Researcher: The target is a DUF1902 domain-containing protein from unclassified Candidatus Omnitrophota: MGDKGGFMKIGGKSVTIFKMKNRKGYAAICDDHLTEGITQNQAIDRMEKAVNRTMKKLLRQKKN

The starting binder is a nanobody: QVQLVESGGGLVQPGGSLRLSCAASGSVSDWELMGWYRQAPGEQRESVASMVDEDTLIYADSVKGRFTISRDNAKNTVALQMNSLKPEDTAVYYCHAVGRVHRRLRAYWGQGTQVTVSS

Co-folded model of the target and the binder:
């Protein structure tokens, strides 16, 4: 992924990462999740946590 | 209140072209990102193309060289020129945009426009 951003997958979901133009840092967007970071890795790490929390919640709901 | 309105979808033969357009309205006048996602029946929504500015264009590998994204910031519009269309490009295409409202990032989605590539 380039230093300006790109597309990637987290949990099979499409994620857009981009360098913000109106402030320092990066943003990530996936479905209803938006995360920010000073670095790409920070924005991505925060996105992974958000997606994983949603996945765990859905799995618990299936198990009754 | 923010609205994204897509246009330009339709039915086209393989090898053909379509141009999608999306106009953003409401209280946000300086979008950080505008772009396009698509979703085919039975599949997850996938990224197609996104644009921050003229120096930051992001394309999915499957559309590179065939699709071109552009923006008109004065009109808050984003367009997707789709050339050399293939049946696997058949999907609902969603405009999306990311901007700040009261110092917070917010994402907005259009209602989608159908693109069908078929003989």
């Amino acid at each position: 992924m380039g230093d300006k951003g790109g597309f990637m997958k987290i949990g099979g979901k499409s994620v857009t990462i981009f360098k913000m133009k109106n402030r320092k840092g990066y943003a990530a967007i996936c479905d209803d999740h938006l995360t920010e970071g000073i670095t790409q890795n920070q924005a991505i790490d925060r996105m992974e946590k958000a997606v994983n929390r949603t996945m765990k919640k859905l799995l618990r709901q299936k198990k009754n | 209140q923010v609205q994204l309105v897509e246009s330009g979808g339709g039915l086209v033969q393989p090898g053909g072209s379509l141009r999608l357009s999306c106009a953003a309205s409401g209280s946000v006048s300086d979008w950080e990102l505008m772009g396009w996602y698509r979703q085919a029946p039975g599949e997850q929504r996938e990224s197609v193309a996104s644009m921050v500015d003229e120096d930051t264009l992001i394309y999915a590998d499957s559309v590179k060289g065939r699709f071109t994204i552009s923006r008109d910031n004065a009109k808050n519009t984003v367009a997707l020129q789709m050339n050399s269309l293939k049946p696997e490009d058949t999907a609902v295409y969603y405009c999306h945009a990311v901007g700040r409202v009261h110092r917070r990032l917010r994402a907005y989605w259009g209602q989608g426009t159908q693109v069908t590539v078929s003989s």

Numbering each chain sequentially, how does it sit?

Modeller: The structures and binding outcomes here are all computed, not measured. The binder's CDR1 meets target Phe18 and the Met20 to Asn22 stretch. CDR2 and nearby framework lie against target Phe7, while CDR3 reaches target Arg23, Ile29, Leu34 and Glu36.

Researcher: With tyrosine in place of Leu105 in CDR3, is the binder stronger or weaker?

Modeller: Weaker, by prediction. Leucine rests against target Glu36, whereas tyrosine lies on target Met20 and Leu34, and binder Glu32 loses a hydrogen bond to target Asn22's backbone. The ring may unsettle neighbouring contacts.

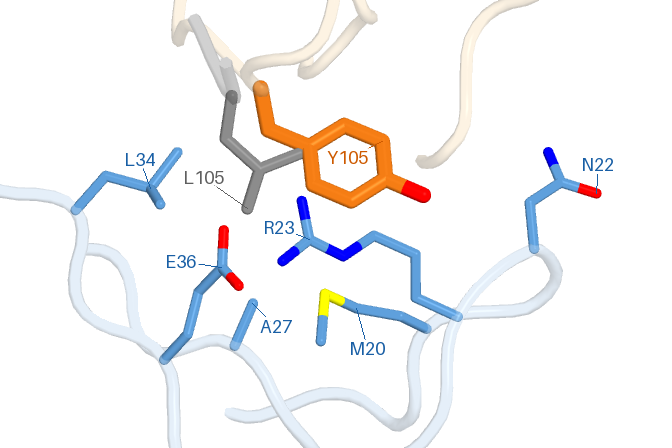
Tyrosine (orange) in place of binder Leu105 (gray), with target residues including Met20, Leu34 and Glu36 in blue. Each close-up shows one of several predicted models, with close polar atoms joined by dashes; the text follows the consensus of the predictions, so the two can differ.

Researcher: How would binding shift with phenylalanine in place of Tyr59 in CDR2?

Modeller: It is not expected to shift. Either ring only grazes target Phe7, so the hydroxyl seems unimportant. Tyrosine stays.

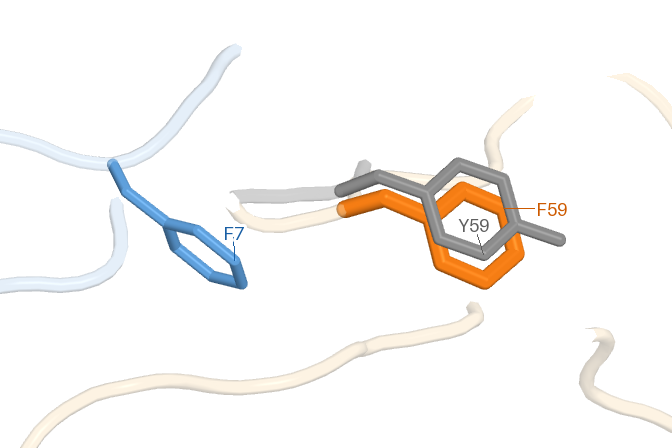
Phenylalanine in place of binder Tyr59, beside target Phe7.

Researcher: Would you anticipate weaker binding with leucine in place of Arg100 in CDR3?

Modeller: No, better binding is predicted. Arginine forms a salt bridge with target Glu36 but sits near the positive target Arg23. Leucine nestles against target Asn22 and Arg23, and binder Arg103 gains a backbone hydrogen bond to that arginine. Relief from repulsion plausibly outweighs the lost bridge. This becomes the parent, the design that subsequent swaps build on and are compared with.

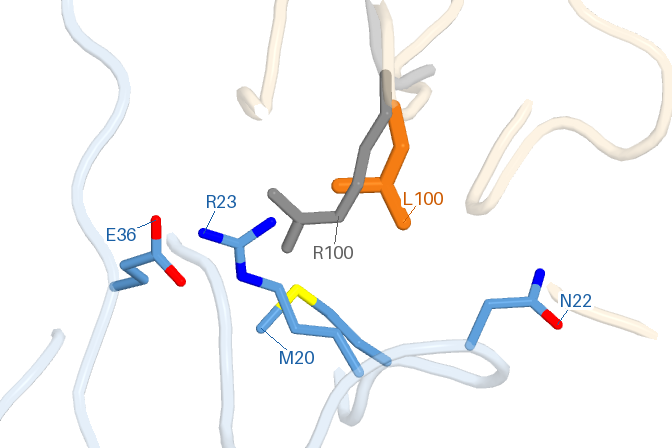
Leucine in place of binder Arg100, with target Asn22, Arg23 and Glu36.

Researcher: Does valine in place of Ile58 in CDR2 improve binding, or is it a liability?

Modeller: It's a predicted liability. Isoleucine covers target Gly5, Gly6 and Phe7. The shorter valine misses Gly5, and binder Ala60 loses touch with target Phe7. Glycines leave the backbone exposed, and covering it probably takes some reach.

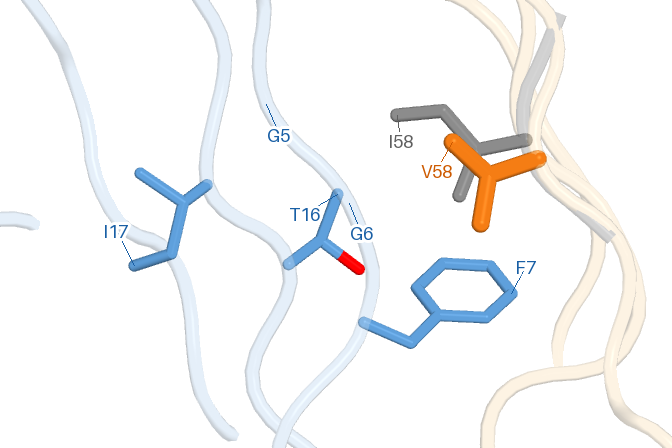
Valine in place of binder Ile58, with target Gly5, Gly6 and Phe7.

Researcher: True or false: tryptophan in place of Arg103 in CDR3 strengthens binding.

Modeller: False; modelled binding is essentially unchanged, so the parent stands. Both residues bond to target Arg23 through their backbone, which may make the side chain incidental.

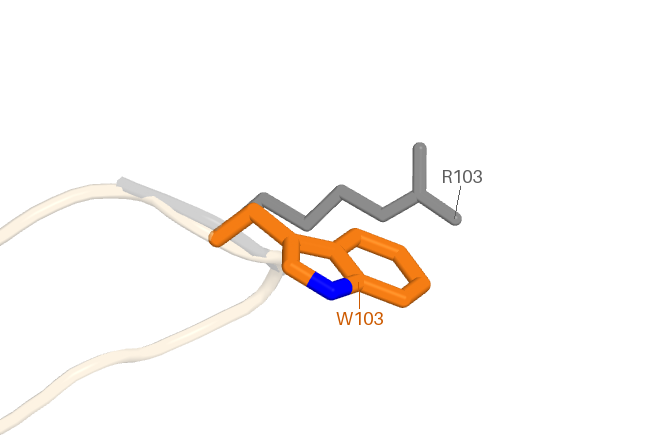
Tryptophan in place of binder Arg103, with no target residue near enough to show.

Researcher: Does tryptophan in place of Leu105 make a stronger binder than the parent, or a weaker one?

Modeller: A far weaker one, as modelled. It keeps leucine's contacts with target Met20 and Leu34 and adds a hydrogen bond to target Glu36. But binder Asp30 and Leu100 lose contacts with target Asn22, and binder Val98 leaves target Phe18. Its bulk apparently displaces other parts of the interface.

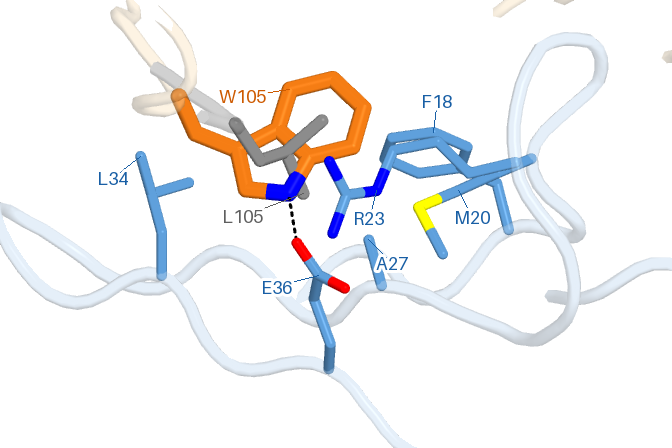
Tryptophan in place of binder Leu105, with target Phe18, Met20, Leu34 and Glu36.

Researcher: What happens to binding with alanine in place of Asp30 in CDR1?

Modeller: It is predicted to hold steady. Aspartate's salt bridge to target Lys21 and hydrogen bond to target Asn22 give way to simple contact with Asn22. Binder Asp53 now pairs with that lysine, perhaps compensating. The swap is not kept.

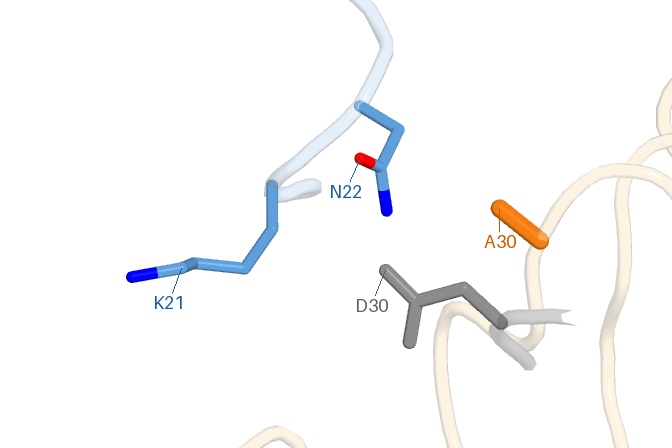
Alanine in place of binder Asp30, with target Lys21 and Asn22.

Researcher: Should glutamine in place of Ala107 in CDR3 bind less well than the parent?

Modeller: No, stronger binding is expected. Alanine only brushes target Ile29 and Leu34. Glutamine lies against that leucine and hydrogen-bonds to the backbone of target Asp31 and Asp32, while binder Arg45 gains a salt bridge to the latter. Its length and amide seem to suit this loop, despite lost contacts at target Phe7 and Ser14. This step gives the new parent.

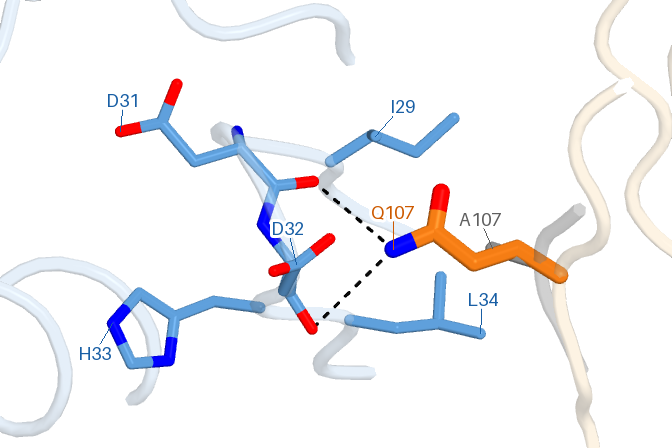
Glutamine in place of binder Ala107, with target Asp31, Asp32 and Leu34.

Researcher: Is phenylalanine in place of binder Ile58 an improvement or a liability?

Modeller: Neither; it is computed to be neutral. The ring retains target Gly5, Gly6 and Phe7 and reaches target Thr16 and Phe18 too. The contacts don't explain why that brings no gain. Isoleucine stays.

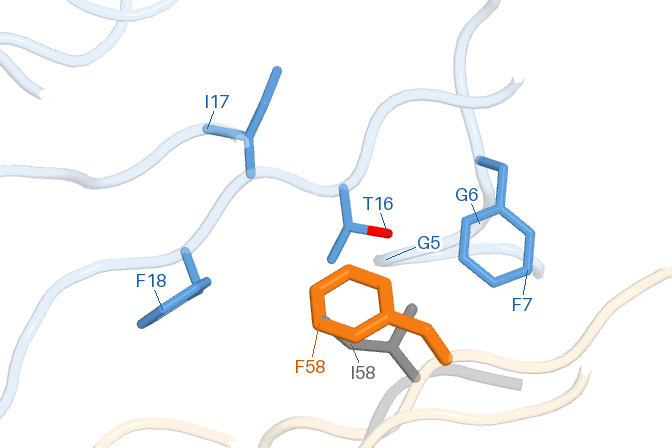
Phenylalanine in place of binder Ile58, with target Gly5, Phe7, Thr16 and Phe18.

Researcher: True or false: on this parent, tryptophan in place of Leu105 strengthens binding.

Modeller: False; predicted binding gets much weaker. Leucine now touches target Met20, Leu34 and Glu36. Tryptophan hydrogen-bonds to Glu36 but trades Met20 for target Arg23, and binder Arg45 loses its bridge to target Asp32. Again, the large ring seems a poor fit.

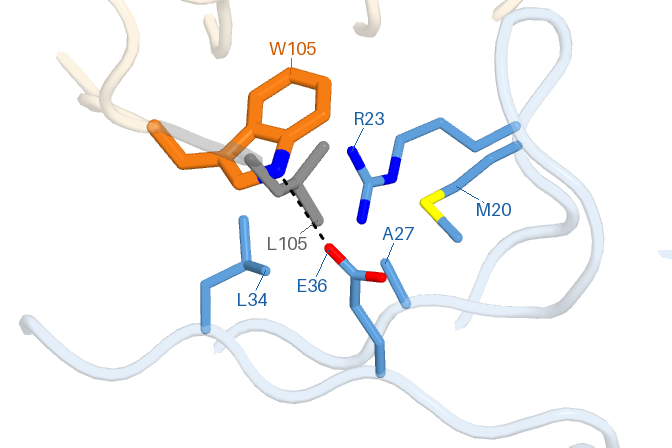
Tryptophan in place of binder Leu105, with target Met20, Arg23, Leu34 and Glu36.

Researcher: Which describes tryptophan in place of Leu33 in CDR1: stronger or weaker?

Modeller: Much weaker, the prediction says. Leucine sits on target Phe18 and Ile29, and tryptophan adds target Thr16. However, binder Val52, Ile58 and Gln107 lose contacts with target Lys21, Gly5 and Asp31, respectively. Such scattered losses suggest the ring wedges the surfaces apart.

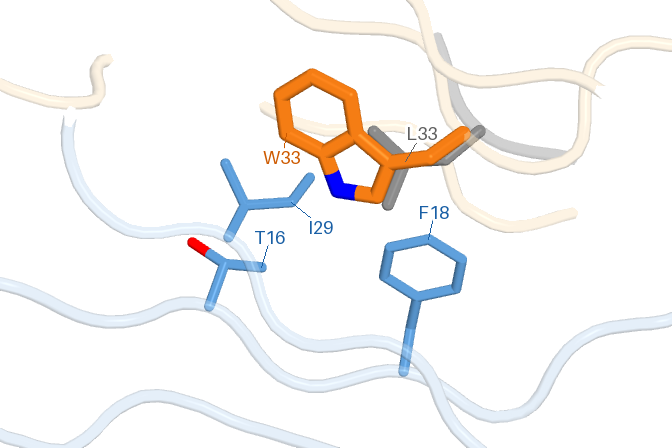
Tryptophan in place of binder Leu33, with target Thr16, Phe18 and Ile29.

Researcher: How would binding shift if the binder took tyrosine in place of Leu100?

Modeller: No real shift is expected. Both rest on target Asn22 and Arg23, and target Lys21 switches partners from binder Asp30 to Asp53. Either uncharged side chain appears acceptable here, and leucine remains.

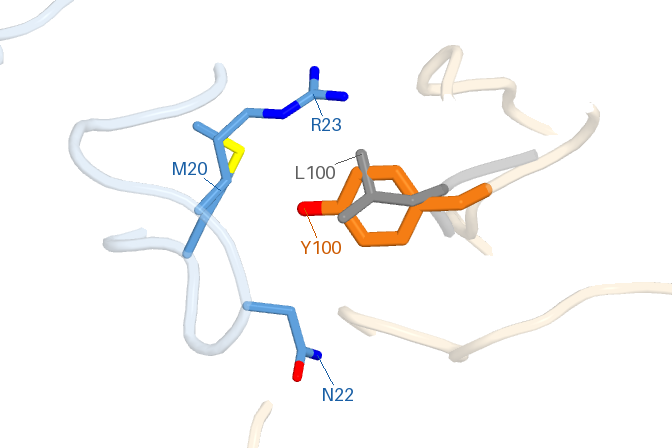
Tyrosine in place of binder Leu100, with target Met20, Asn22 and Arg23.

Researcher: Would you expect poorer binding with arginine in place of binder Leu105?

Modeller: Yes, weaker binding is predicted. Arginine still touches target Met20 and Leu34, adding a salt bridge to target Glu36 and a hydrogen bond to target Asn22. Yet binder Asp30, Trp31 and Glu32 each lose a contact with the target's Met20 to Asn22 stretch. The longer side chain may disturb CDR1's hold.

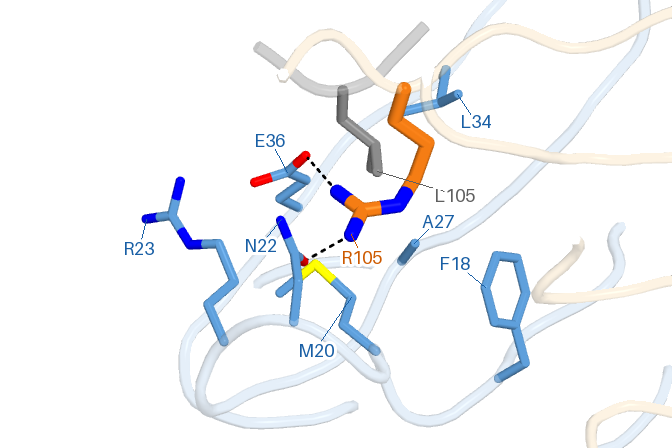
Arginine in place of binder Leu105, with target Met20, Asn22, Leu34 and Glu36.

Researcher: Does glutamate in place of Asp55 in CDR2 help or hurt?

Modeller: Neither, as modelled. Aspartate scarcely reaches target Lys4, while the longer glutamate forms a salt bridge with it. Pairing charges means shedding water, which may cancel the benefit. The parent stands.

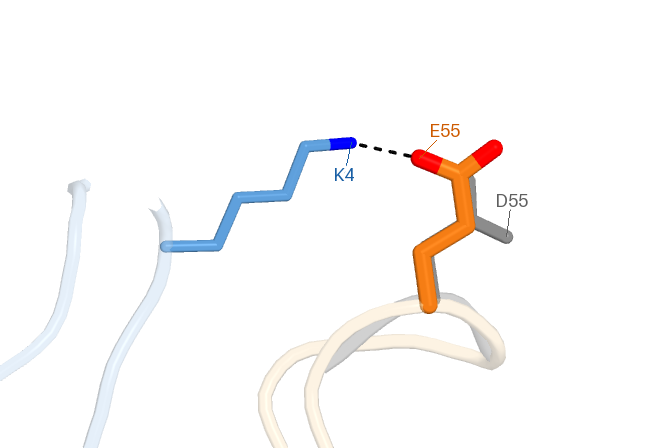
Glutamate in place of binder Asp55, beside target Lys4.

Researcher: True or false: tyrosine in place of binder Arg103 strengthens binding.

Modeller: False; computed binding is about the same. The backbone hydrogen bond to target Arg23 persists, as it does with tryptophan. Arginine stays.

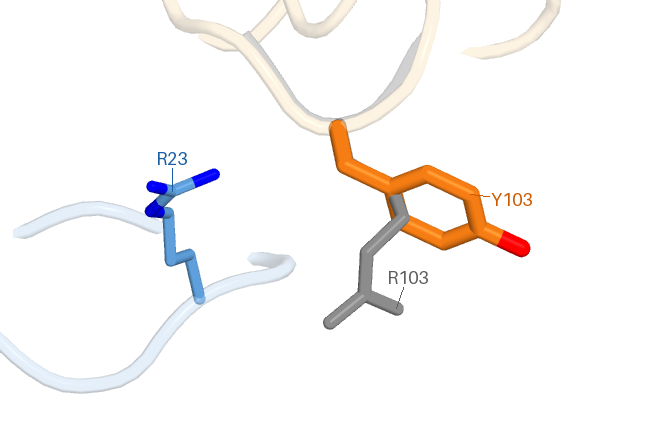
Tyrosine in place of binder Arg103, beside target Arg23.

Researcher: Is the binder stronger or weaker with phenylalanine in place of Leu105?

Modeller: Far weaker, by prediction. The ring keeps target Met20 and Leu34 but exchanges target Glu36 for Arg23. Binder Trp31 loses its backbone bond to target Lys21, and binder Arg45 its bridge to target Asp32. Hydrophobicity alone seems insufficient without leucine's compact shape.

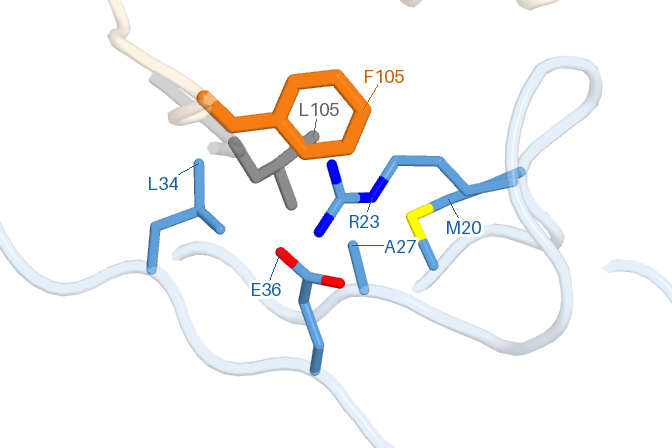
Phenylalanine in place of binder Leu105, with target Met20, Arg23, Leu34 and Glu36.

Researcher: How would binding respond to leucine in place of Val52 in CDR2?

Modeller: It is expected to weaken. Valine touches target Phe18 and Lys21, while leucine keeps only Phe18. Branching close to the backbone may fit better here.

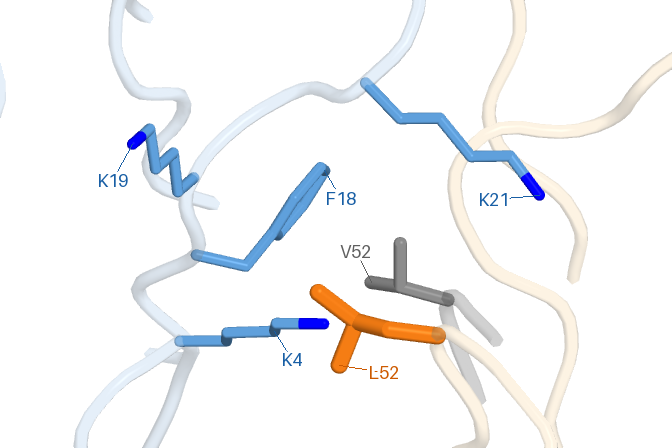
Leucine in place of binder Val52, with target Phe18 and Lys21.

Researcher: Which design comes out best overall?

Modeller: The one with leucine in place of Arg100 and glutamine in place of Ala107: QVQLVESGGGLVQPGGSLRLSCAASGSVSDWELMGWYRQAPGEQRESVASMVDEDTLIYADSVKGRFTISRDNAKNTVALQMNSLKPEDTAVYYCHAVGLVHRRLRQYWGQGTQVTVSS

It is predicted to bind better than the start, with moderate confidence in the modelled interface.

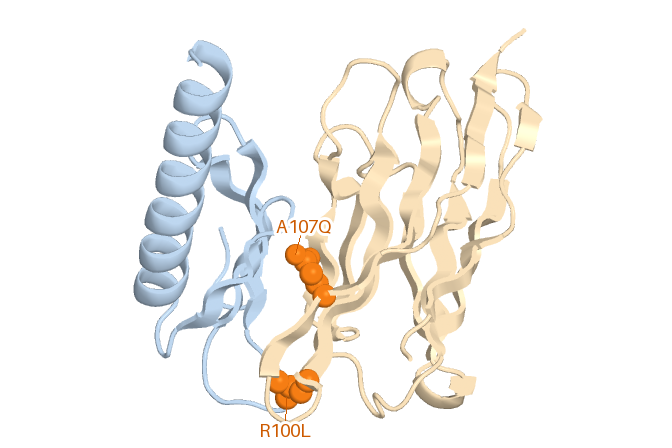
The final complex, with the target pale blue, the binder pale orange, and binder Leu100 and Gln107 as orange spheres.

Researcher: What does this target want from a binder?

Modeller: The predictions favor an uncharged side chain at binder position 100, beside target Arg23, and glutamine at 107 to reach the backbone of target Asp31 and Asp32. They favor aliphatic residues of matching size elsewhere: binder Leu33 and Val52 on target Phe18, and binder Leu105 on target Met20 and Leu34. Binder position 58 seems to need isoleucine's reach or more. Binder Glu32 bonds to the target's Lys21 and Asn22 loop, though no swap tests it, while binder positions 30, 55, 59 and 103 tolerate the swaps tried.

The predictions argue against enlarging binder positions 33, 52 or 105, or shortening 58. At 33 and 105 especially, a new local contact can come with losses across the interface.